How does a binder grip a surface crowded with charge? On this bacterial DUF4256 domain-containing protein, the site mixes many glutamates and a few basic residues with nonpolar side chains, and any charged group that a binder buries must be compensated for the water it loses. All structures and outcomes here are computed, and none comes from an experiment.

Target sequence: MSILSHEETTELLNTLEARFITHPERHADTAWPDVLKRLQADERKLVVLAEMERTGGEPDVIQLPDGDLTFCDCSSETPSGRRSLCYDEQALAARKKNKPDGSAVALAEEIGIELLDEATYRHLQTLGTFDLKTSSWILTPEAIRQKGGALFCDRRYDHIFVYHNGADSYYAARGFRGMFIL

Starting binder, a nanobody (VHH): EVQLLESGGGEVQPGGSLRLSCAASGFTTFKRAMSWYRQAPGKQREWVSIIIGGGYTFYAESVKGRFTISRDNAKNTLYLQMSSLRAEDTAVYYCARNKRANPFVRGEDNFYWGQGTLVTVKP

Folding the sequences together gives this model.
Amino acid sequence: MSILSHEETTELLNTLEARFITHPERHADTAWPDVLKRLQADERKLVVLAEMERTGGEPDVIQLPDGDLTFCDCSSETPSGRRSLCYDEQALAARKKNKPDGSAVALAEEIGIELLDEATYRHLQTLGTFDLKTSSWILTPEAIRQKGGALFCDRRYDHIFVYHNGADSYYAARGFRGMFIL
Amino acid sequence: EVQLLESGGGEVQPGGSLRLSCAASGFTTFKRAMSWYRQAPGKQREWVSIIIGGGYTFYAESVKGRFTISRDNAKNTLYLQMSSLRAEDTAVYYCARNKRANPFVRGEDNFYWGQGTLVTVKP
């Protein structure tokens, strides 16, 4: 696949800028020109953002508690192009019947983003209201994954839940959110 | 066990072509970013090319237009097609695979490395 055209790049940057300006609560003291400079310095980031956008992520700038800036999927519900996936490729390969089309970990790798861990997911939920009708796989600790499980999160009753299922499970209302450090 | 094995190196005349291969095993998916690096005698290892998820490719300026990176997911194999080879392309070429999904990582500890294959472009 070729690099984004000038037109595609312009449309992407306009979309990201408009979203950024609409949600100042996500970015603390960050100014859009500083974000833009970092994106223009590395066209590979634009390609990753284009894929996040194409799959329904609606990525936006989030500052982590440690001060690092990220682009993170900020769609109100779990990205629409990231659903009906089991957790990872090992779980996918182990299914004999009713295989989903893919896994969250593999699609994240294909896009070039990382699943949110629990702390980052909870941080995102302090910056807005997400996953009211859907749920998101999160990065699952190895101790749980080795026993066949995986973790997902959602928001119900205005509270954040971390819950579990088999790593091979999948549902139309479950996907994943990802991020990359800017 | 993760393993990357390069092959296809050899001697070639200036202007010639070679195709390098890197067979990957021990990975659960072949969609993560993979790269070629090279190290000329007495120099630091330098980045040559990367293929990231989704199939996007990027090249160092010194090889742009002459080298093509590709991969075959069914064979778990990364390729580097080299053409219009020059004396300055003489190096050991290394295959690298990112340990993380993020293609923007740096530092040798963030990659699995192959053993390398020697390319010699005769003067």
């Amino acid at each position: 696949m070729s690099i984004l055209s000038h037109e595609e790049t312009t449309e992407l940057l306009n979309t990201l800028e408009a979203r950024f300006i609409t949600h100042p609560e996500r970015h603390a003291d960050t100014a859009w020109p500083d974000v833009l400079k970092r994106l223009q310095a590395d066209e590979r980031k634009l390609v990753v953002l284009a894929e996040m956008e194409r799959t329904g992520g609606e990525p936006d700038v989030i500052q982590l508690p440690d001060g690092d800036l990220t682009f993170c999927d900020c769609s109100s519900e779990t990205p629409s192009g990231r659903r009906s996936l089991c957790y990872d490729e090992q779980a996918l390969a182990a299914r004999k019947k009713n295989k989903p089309d893919g896994s969250a970990v593999a699609l994240a790798e294909e896009i070039g983003i990382e699943l949110l861990d629990e702390a980052t997911y909870r941080h995102l939920q302090t910056l807005g209201t997400f996953d009211l009708k859907t749920s998101s796989w999160i990065l699952t600790p190895e101790a749980i994954r080795q026993k066949g499980g995986a973790l997902f999160c959602d928001r119900r009753y205005d509270h954040i839940f971390v819950y579990h299922n088999g790593a091979d499970s999948y549902y139309a209302a479950r996907g994943f959110r990802g991020m990359f450090i800017l | 066990e993760v393993q990357l094995l390069e092959s296809g190196g050899g001697e070639v005349q200036p202007g010639g072509s070679l195709r390098l291969s890197c067979a990957a095993s021990g990975f659960t998916t072949f969609k993560r970013a993979m790269s070629w690096y090279r190290q000329a005698p007495g120099k630091q290892r330098e980045w040559v090319s990367i293929i990231i998820g989704g199939g996007y490719t990027f090249y160092a300026e010194s090889v742009k237009g002459r080298f093509t990176i590709s991969r075959d997911n069914a064979k778990n194999t990364l390729y580097l097609q080299m053409s219009s080879l020059r004396a300055e392309d003489t190096a050991v070429y290394y295959c690298a695979r990112n340990k993380r999904a993020n293609p923007f990582v740096r530092g040798e500890d963030n990659f699995y490395w192959g053993q390398g294959t020697l390319v010699t472009v005769k003067p």

Numbering is sequential along each chain and follows no antibody scheme. Each mutant is made from, and compared with, the best design so far.

What does I52L do in the binder's CDR2 loop, where Ile52 rests against target Val47?

Prediction: The mutant is superior by the score, and I52L is kept. Leu52 only grazes target Arg44, Val47 and Val48, while binder Tyr56 loses target Met1. These contacts do not explain the gain.

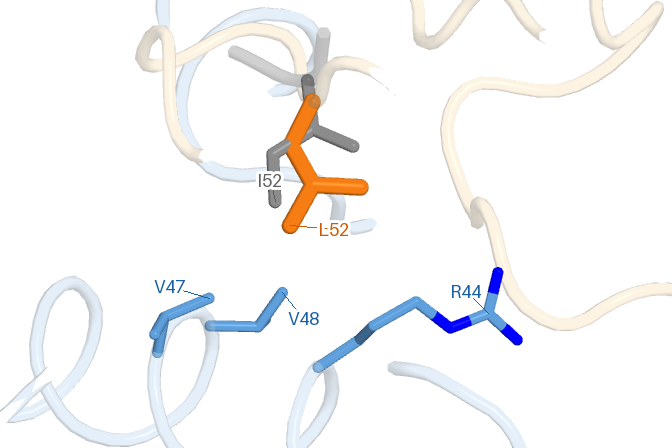
I52L beside target Arg44, Val47 and Val48, with the old side chain gray, the new one orange and target residues blue. Here and below, any dashes link polar atoms that lie close in one sampled model; the text follows the consensus of the predictions, so the two can differ.

In CDR3, Phe104 lies against target Asp42, Arg44, Lys45, Val48 and Phe180. How does F104N fare?

Prediction: It underperforms in silico. Asn104 retains only Lys45, and binder Asn102 loses target Glu114, although binder Pro103 gains contacts. A small amide probably cannot replace the ring's broad nonpolar surface.

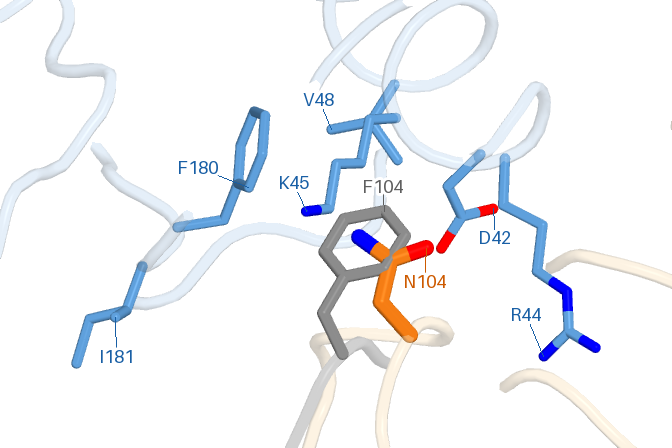
F104N with target Arg44, Lys45, Val48 and Phe180.

Tyr56 in CDR2 touches target Ile3, Val47 and Glu51. What follows from Y56L?

Prediction: The mutation is expected to diminish binding greatly. The binder can no longer be placed reliably, so new contacts are unknown. Leucine may lack the reach and flat face of tyrosine.

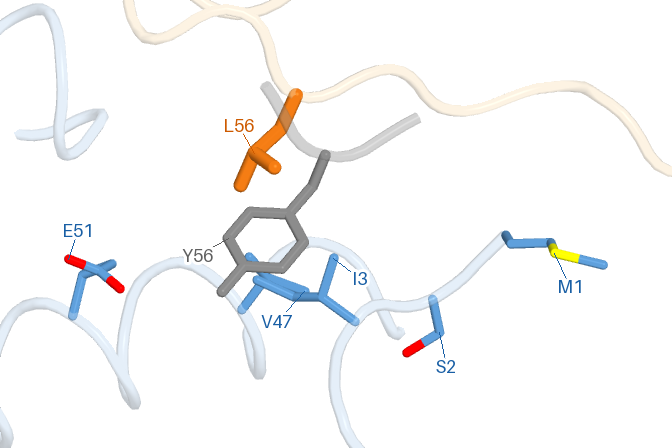
Y56L with target Ile3, Val47 and Glu51.

What about F58Q, at a CDR2 ring that leans on Glu43, Arg44 and Val47 of a target helix?

Prediction: This mutant is inferior by the score. Gln58 holds only Arg44, suggesting that a flexible polar chain covers the helix less well.

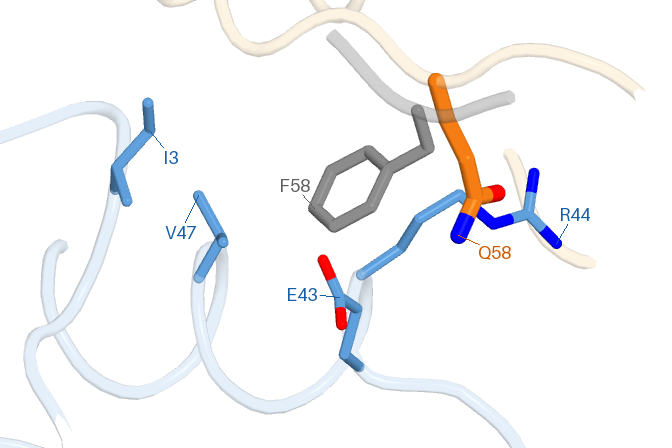
F58Q with target Glu43, Arg44 and Val47.

Neighbouring binder residue Thr57 has no lasting contact with the target. What does T57F bring?

Prediction: Modelled binding diminishes. Phe57 reaches Met1 and Ser2 at the target's N-terminus, so added contact alone is no guarantee of improvement. The cause of the decline is unclear.

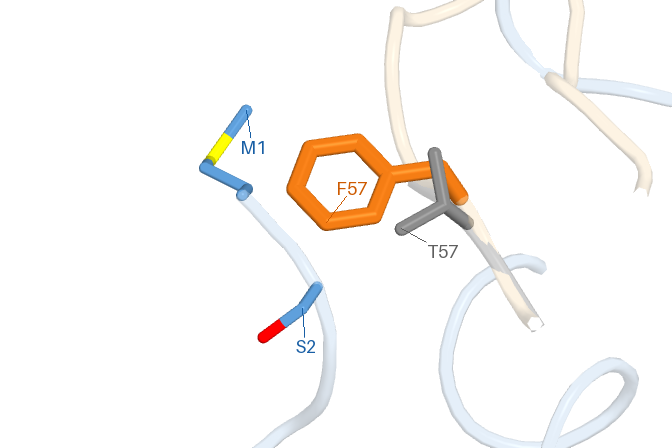
T57F with target Met1 and Ser2.

Binder Leu52 brushes target Arg44, Val47 and Val48. How does L52Y compare?

Prediction: It underperforms by a wide margin in silico, and no dependable arrangement of the complex emerges. Since isoleucine and leucine both fit, the larger ring may crowd the target helix.

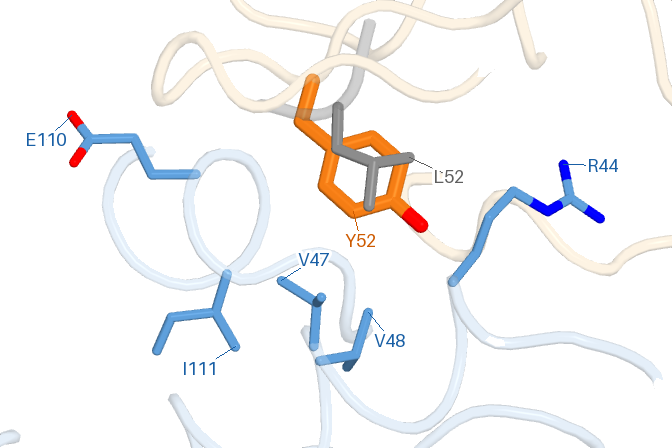
L52Y with target Arg44, Val47, Val48, Glu110 and Ile111.

F58Y adds a hydroxyl to the binder ring that meets target Glu43, Arg44 and Val47. What is the effect?

Prediction: By the score, the mutant is far inferior. Its position on the target is uncertain, but the hydroxyl may lack room or a hydrogen-bond partner.

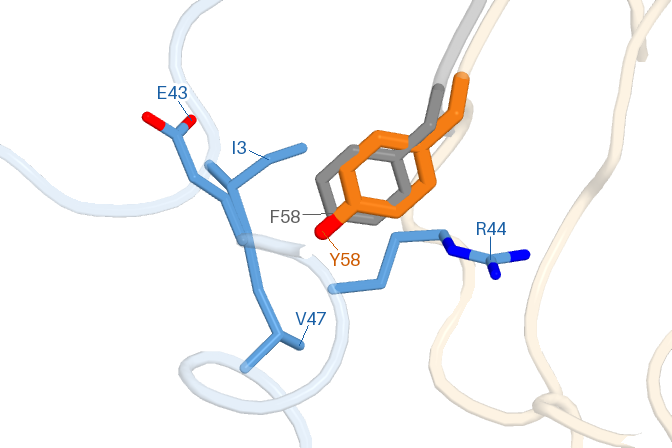
F58Y with target Glu43, Arg44 and Val47.

Arg100 in CDR3 lies against target Glu114 and forms a salt bridge with it. What happens with R100N?

Prediction: The mutation diminishes computed binding. Asn100 hardly reaches Glu114, and binder Thr29 loses target Glu109. The missing charge pair is a likely cause.

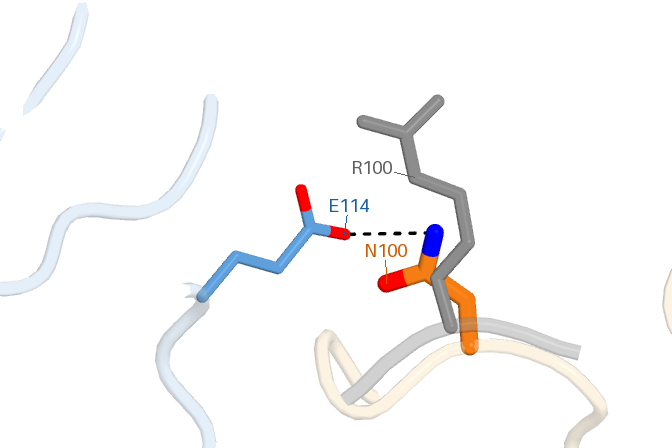
R100N with target Glu114.

And R100S, which replaces that same binder arginine opposite target Glu114?

Prediction: It too underperforms in silico. Ser100 hydrogen-bonds to Glu114, but binder Asn102 loses its backbone hydrogen bond to that residue. Both neutral replacements point to the value of a long, positive side chain.

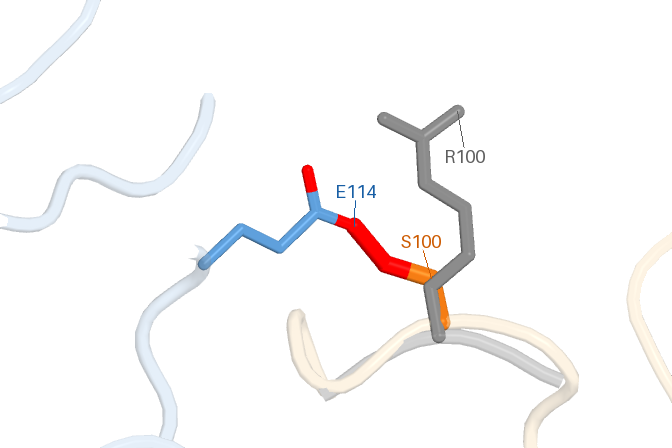
R100S with target Glu114.

How does F58M fare, with methionine replacing the binder ring beside target Glu43, Arg44 and Val47?

Prediction: The score rates it inferior. Met58 keeps only Arg44. Binder Tyr56 picks up target Glu43 and Arg44, while binder Thr29 loses target Glu109. Taken with glutamine and tyrosine, this suggests that phenylalanine's particular shape matters as well as its nonpolar character.

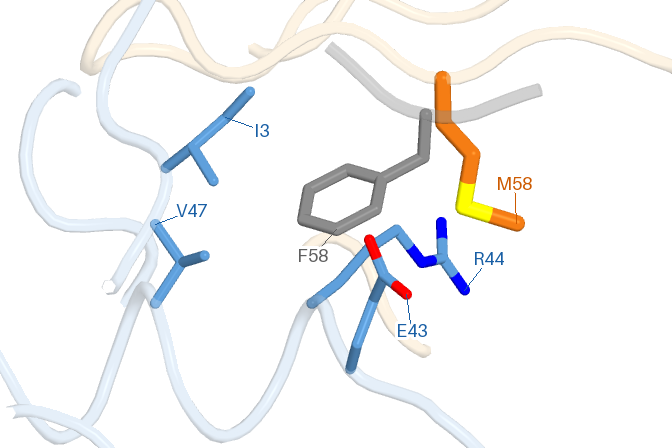
F58M with target Glu43, Arg44 and Val47.

Asn102 in CDR3 touches target Glu114 and Phe180, with a backbone hydrogen bond to Glu114. What does N102S change?

Prediction: The two designs are about level by the score, and Asn102 stays. Ser102 loses Phe180 but preserves both interactions with Glu114, so the backbone bond may matter more than the side chain.

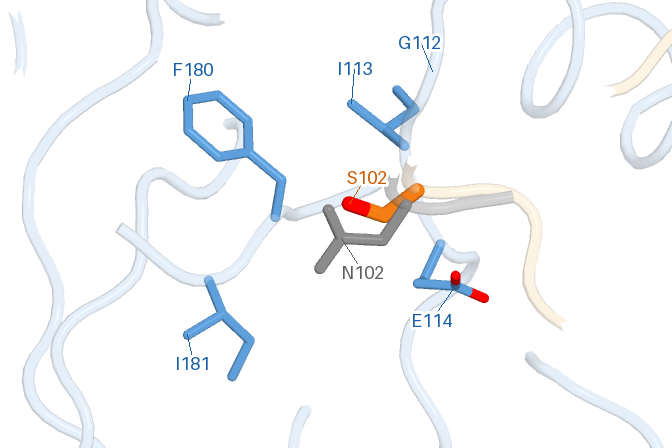
N102S with target Glu114 and Phe180.

What comes of Y56K, which puts a positive charge where the binder's tyrosine meets target Ile3, Val47 and Glu51?

Prediction: Computed binding diminishes sharply. Lys56 forms a salt bridge with Glu51 and touches target Ser2 and Val47, but loses Ile3. As with leucine, the missing ring seems costly, and a charge pair does not make up for it.

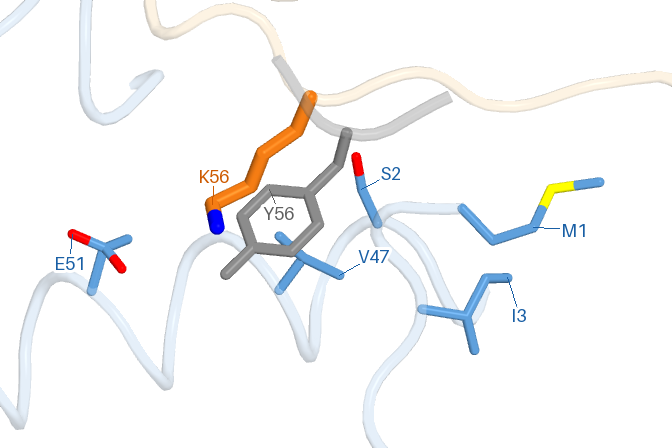
Y56K with target Ser2, Ile3, Val47 and Glu51.

Gly54 in CDR2 shares a backbone-to-backbone hydrogen bond with target Glu110. What happens when G54L gives it a side chain?

Prediction: The mutant outperforms in silico, and G54L joins I52L. Leu54 keeps the hydrogen bond and nestles against target Glu51, Glu110 and Ile111, probably filling space that glycine leaves empty. Binder Pro103 also gains a backbone hydrogen bond to target Arg44.

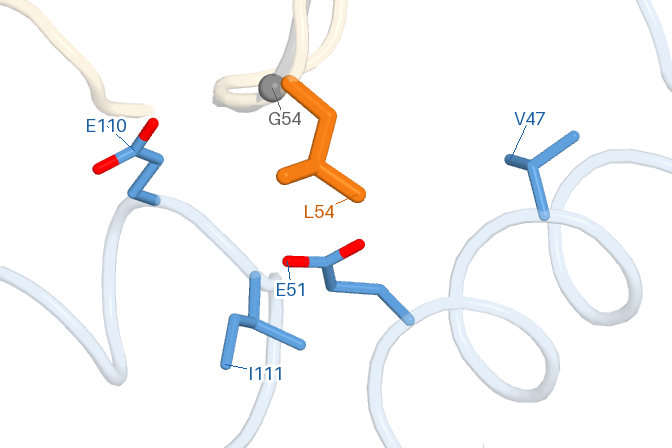
G54L with target Glu51, Glu110 and Ile111.

Binder Leu54 now contacts target Glu51, Glu110 and Ile111. How does its isomer compare in L54I?

Prediction: Modelled binding is essentially unchanged, so Leu54 remains. Ile54 retains the backbone bond and trades target Ile111 for Val47. Either branched shape appears to suit this spot.

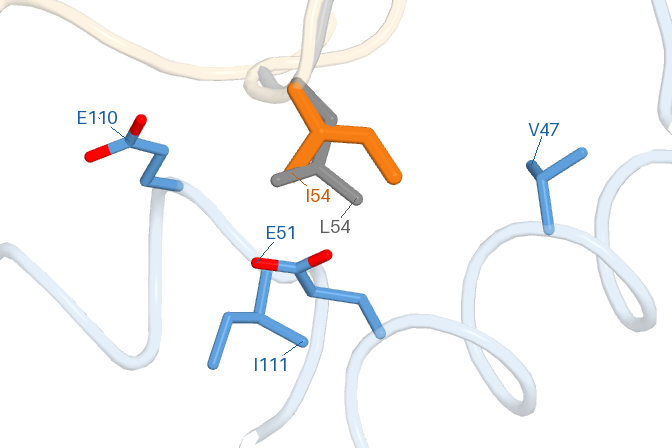
L54I with target Val47, Glu51, Glu110 and Ile111.

Asn98 in CDR3 makes no persistent contact with the target. What does N98G do?

Prediction: The mutation is predicted to boost binding and is kept. Gly98 has no steady contact either, but binder Asn102 gains target Phe180, while binder Pro103 loses its bond to target Arg44. Glycine may let the loop settle differently, though the contacts offer no clear explanation.

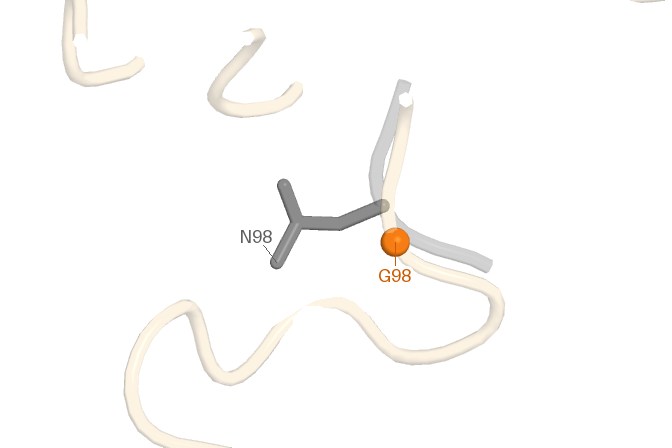
N98G, with no target residue close enough to be drawn.

The best design overall carries I52L, G54L and N98G. It is far superior to the start by the score, and its interface is predicted with confidence.

Final sequence: EVQLLESGGGEVQPGGSLRLSCAASGFTTFKRAMSWYRQAPGKQREWVSIILGLGYTFYAESVKGRFTISRDNAKNTLYLQMSSLRAEDTAVYYCARGKRANPFVRGEDNFYWGQGTLVTVKP

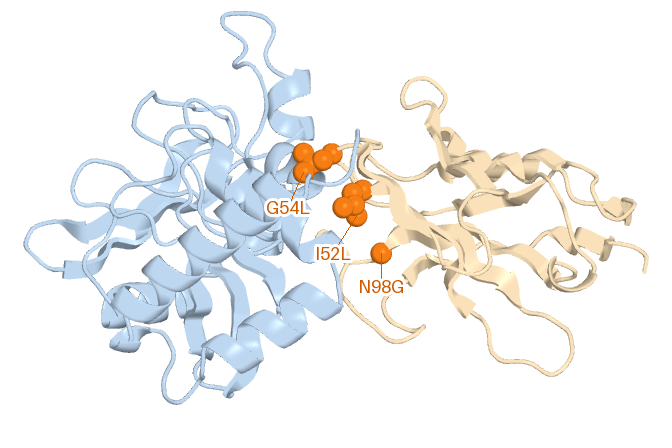
The whole final complex, with the target pale blue, the binder pale orange and the side chains that differ from the start as orange spheres.

For this target, the predictions favor three aromatic binder residues around the target helix bearing Arg44, Val47 and Val48: Tyr56, Phe58 and Phe104. Alongside them, they favor leucine at binder position 52, leucine or isoleucine at 54, and glycine at 98. The target's acidic residues are met by binder Arg100, paired with Glu114, and by binder Arg32 and Arg97, paired with Glu109, although those two arginines are untested. Backbone hydrogen bonds link binder position 54 to target Glu110 and position 102, as asparagine or serine, to target Glu114.

The predictions argue against replacing the three rings, even with tyrosine at 58 or a salt-bridging lysine at 56. They also disfavor removing the charge at 100 and adding a bulky aromatic at 52 or 57.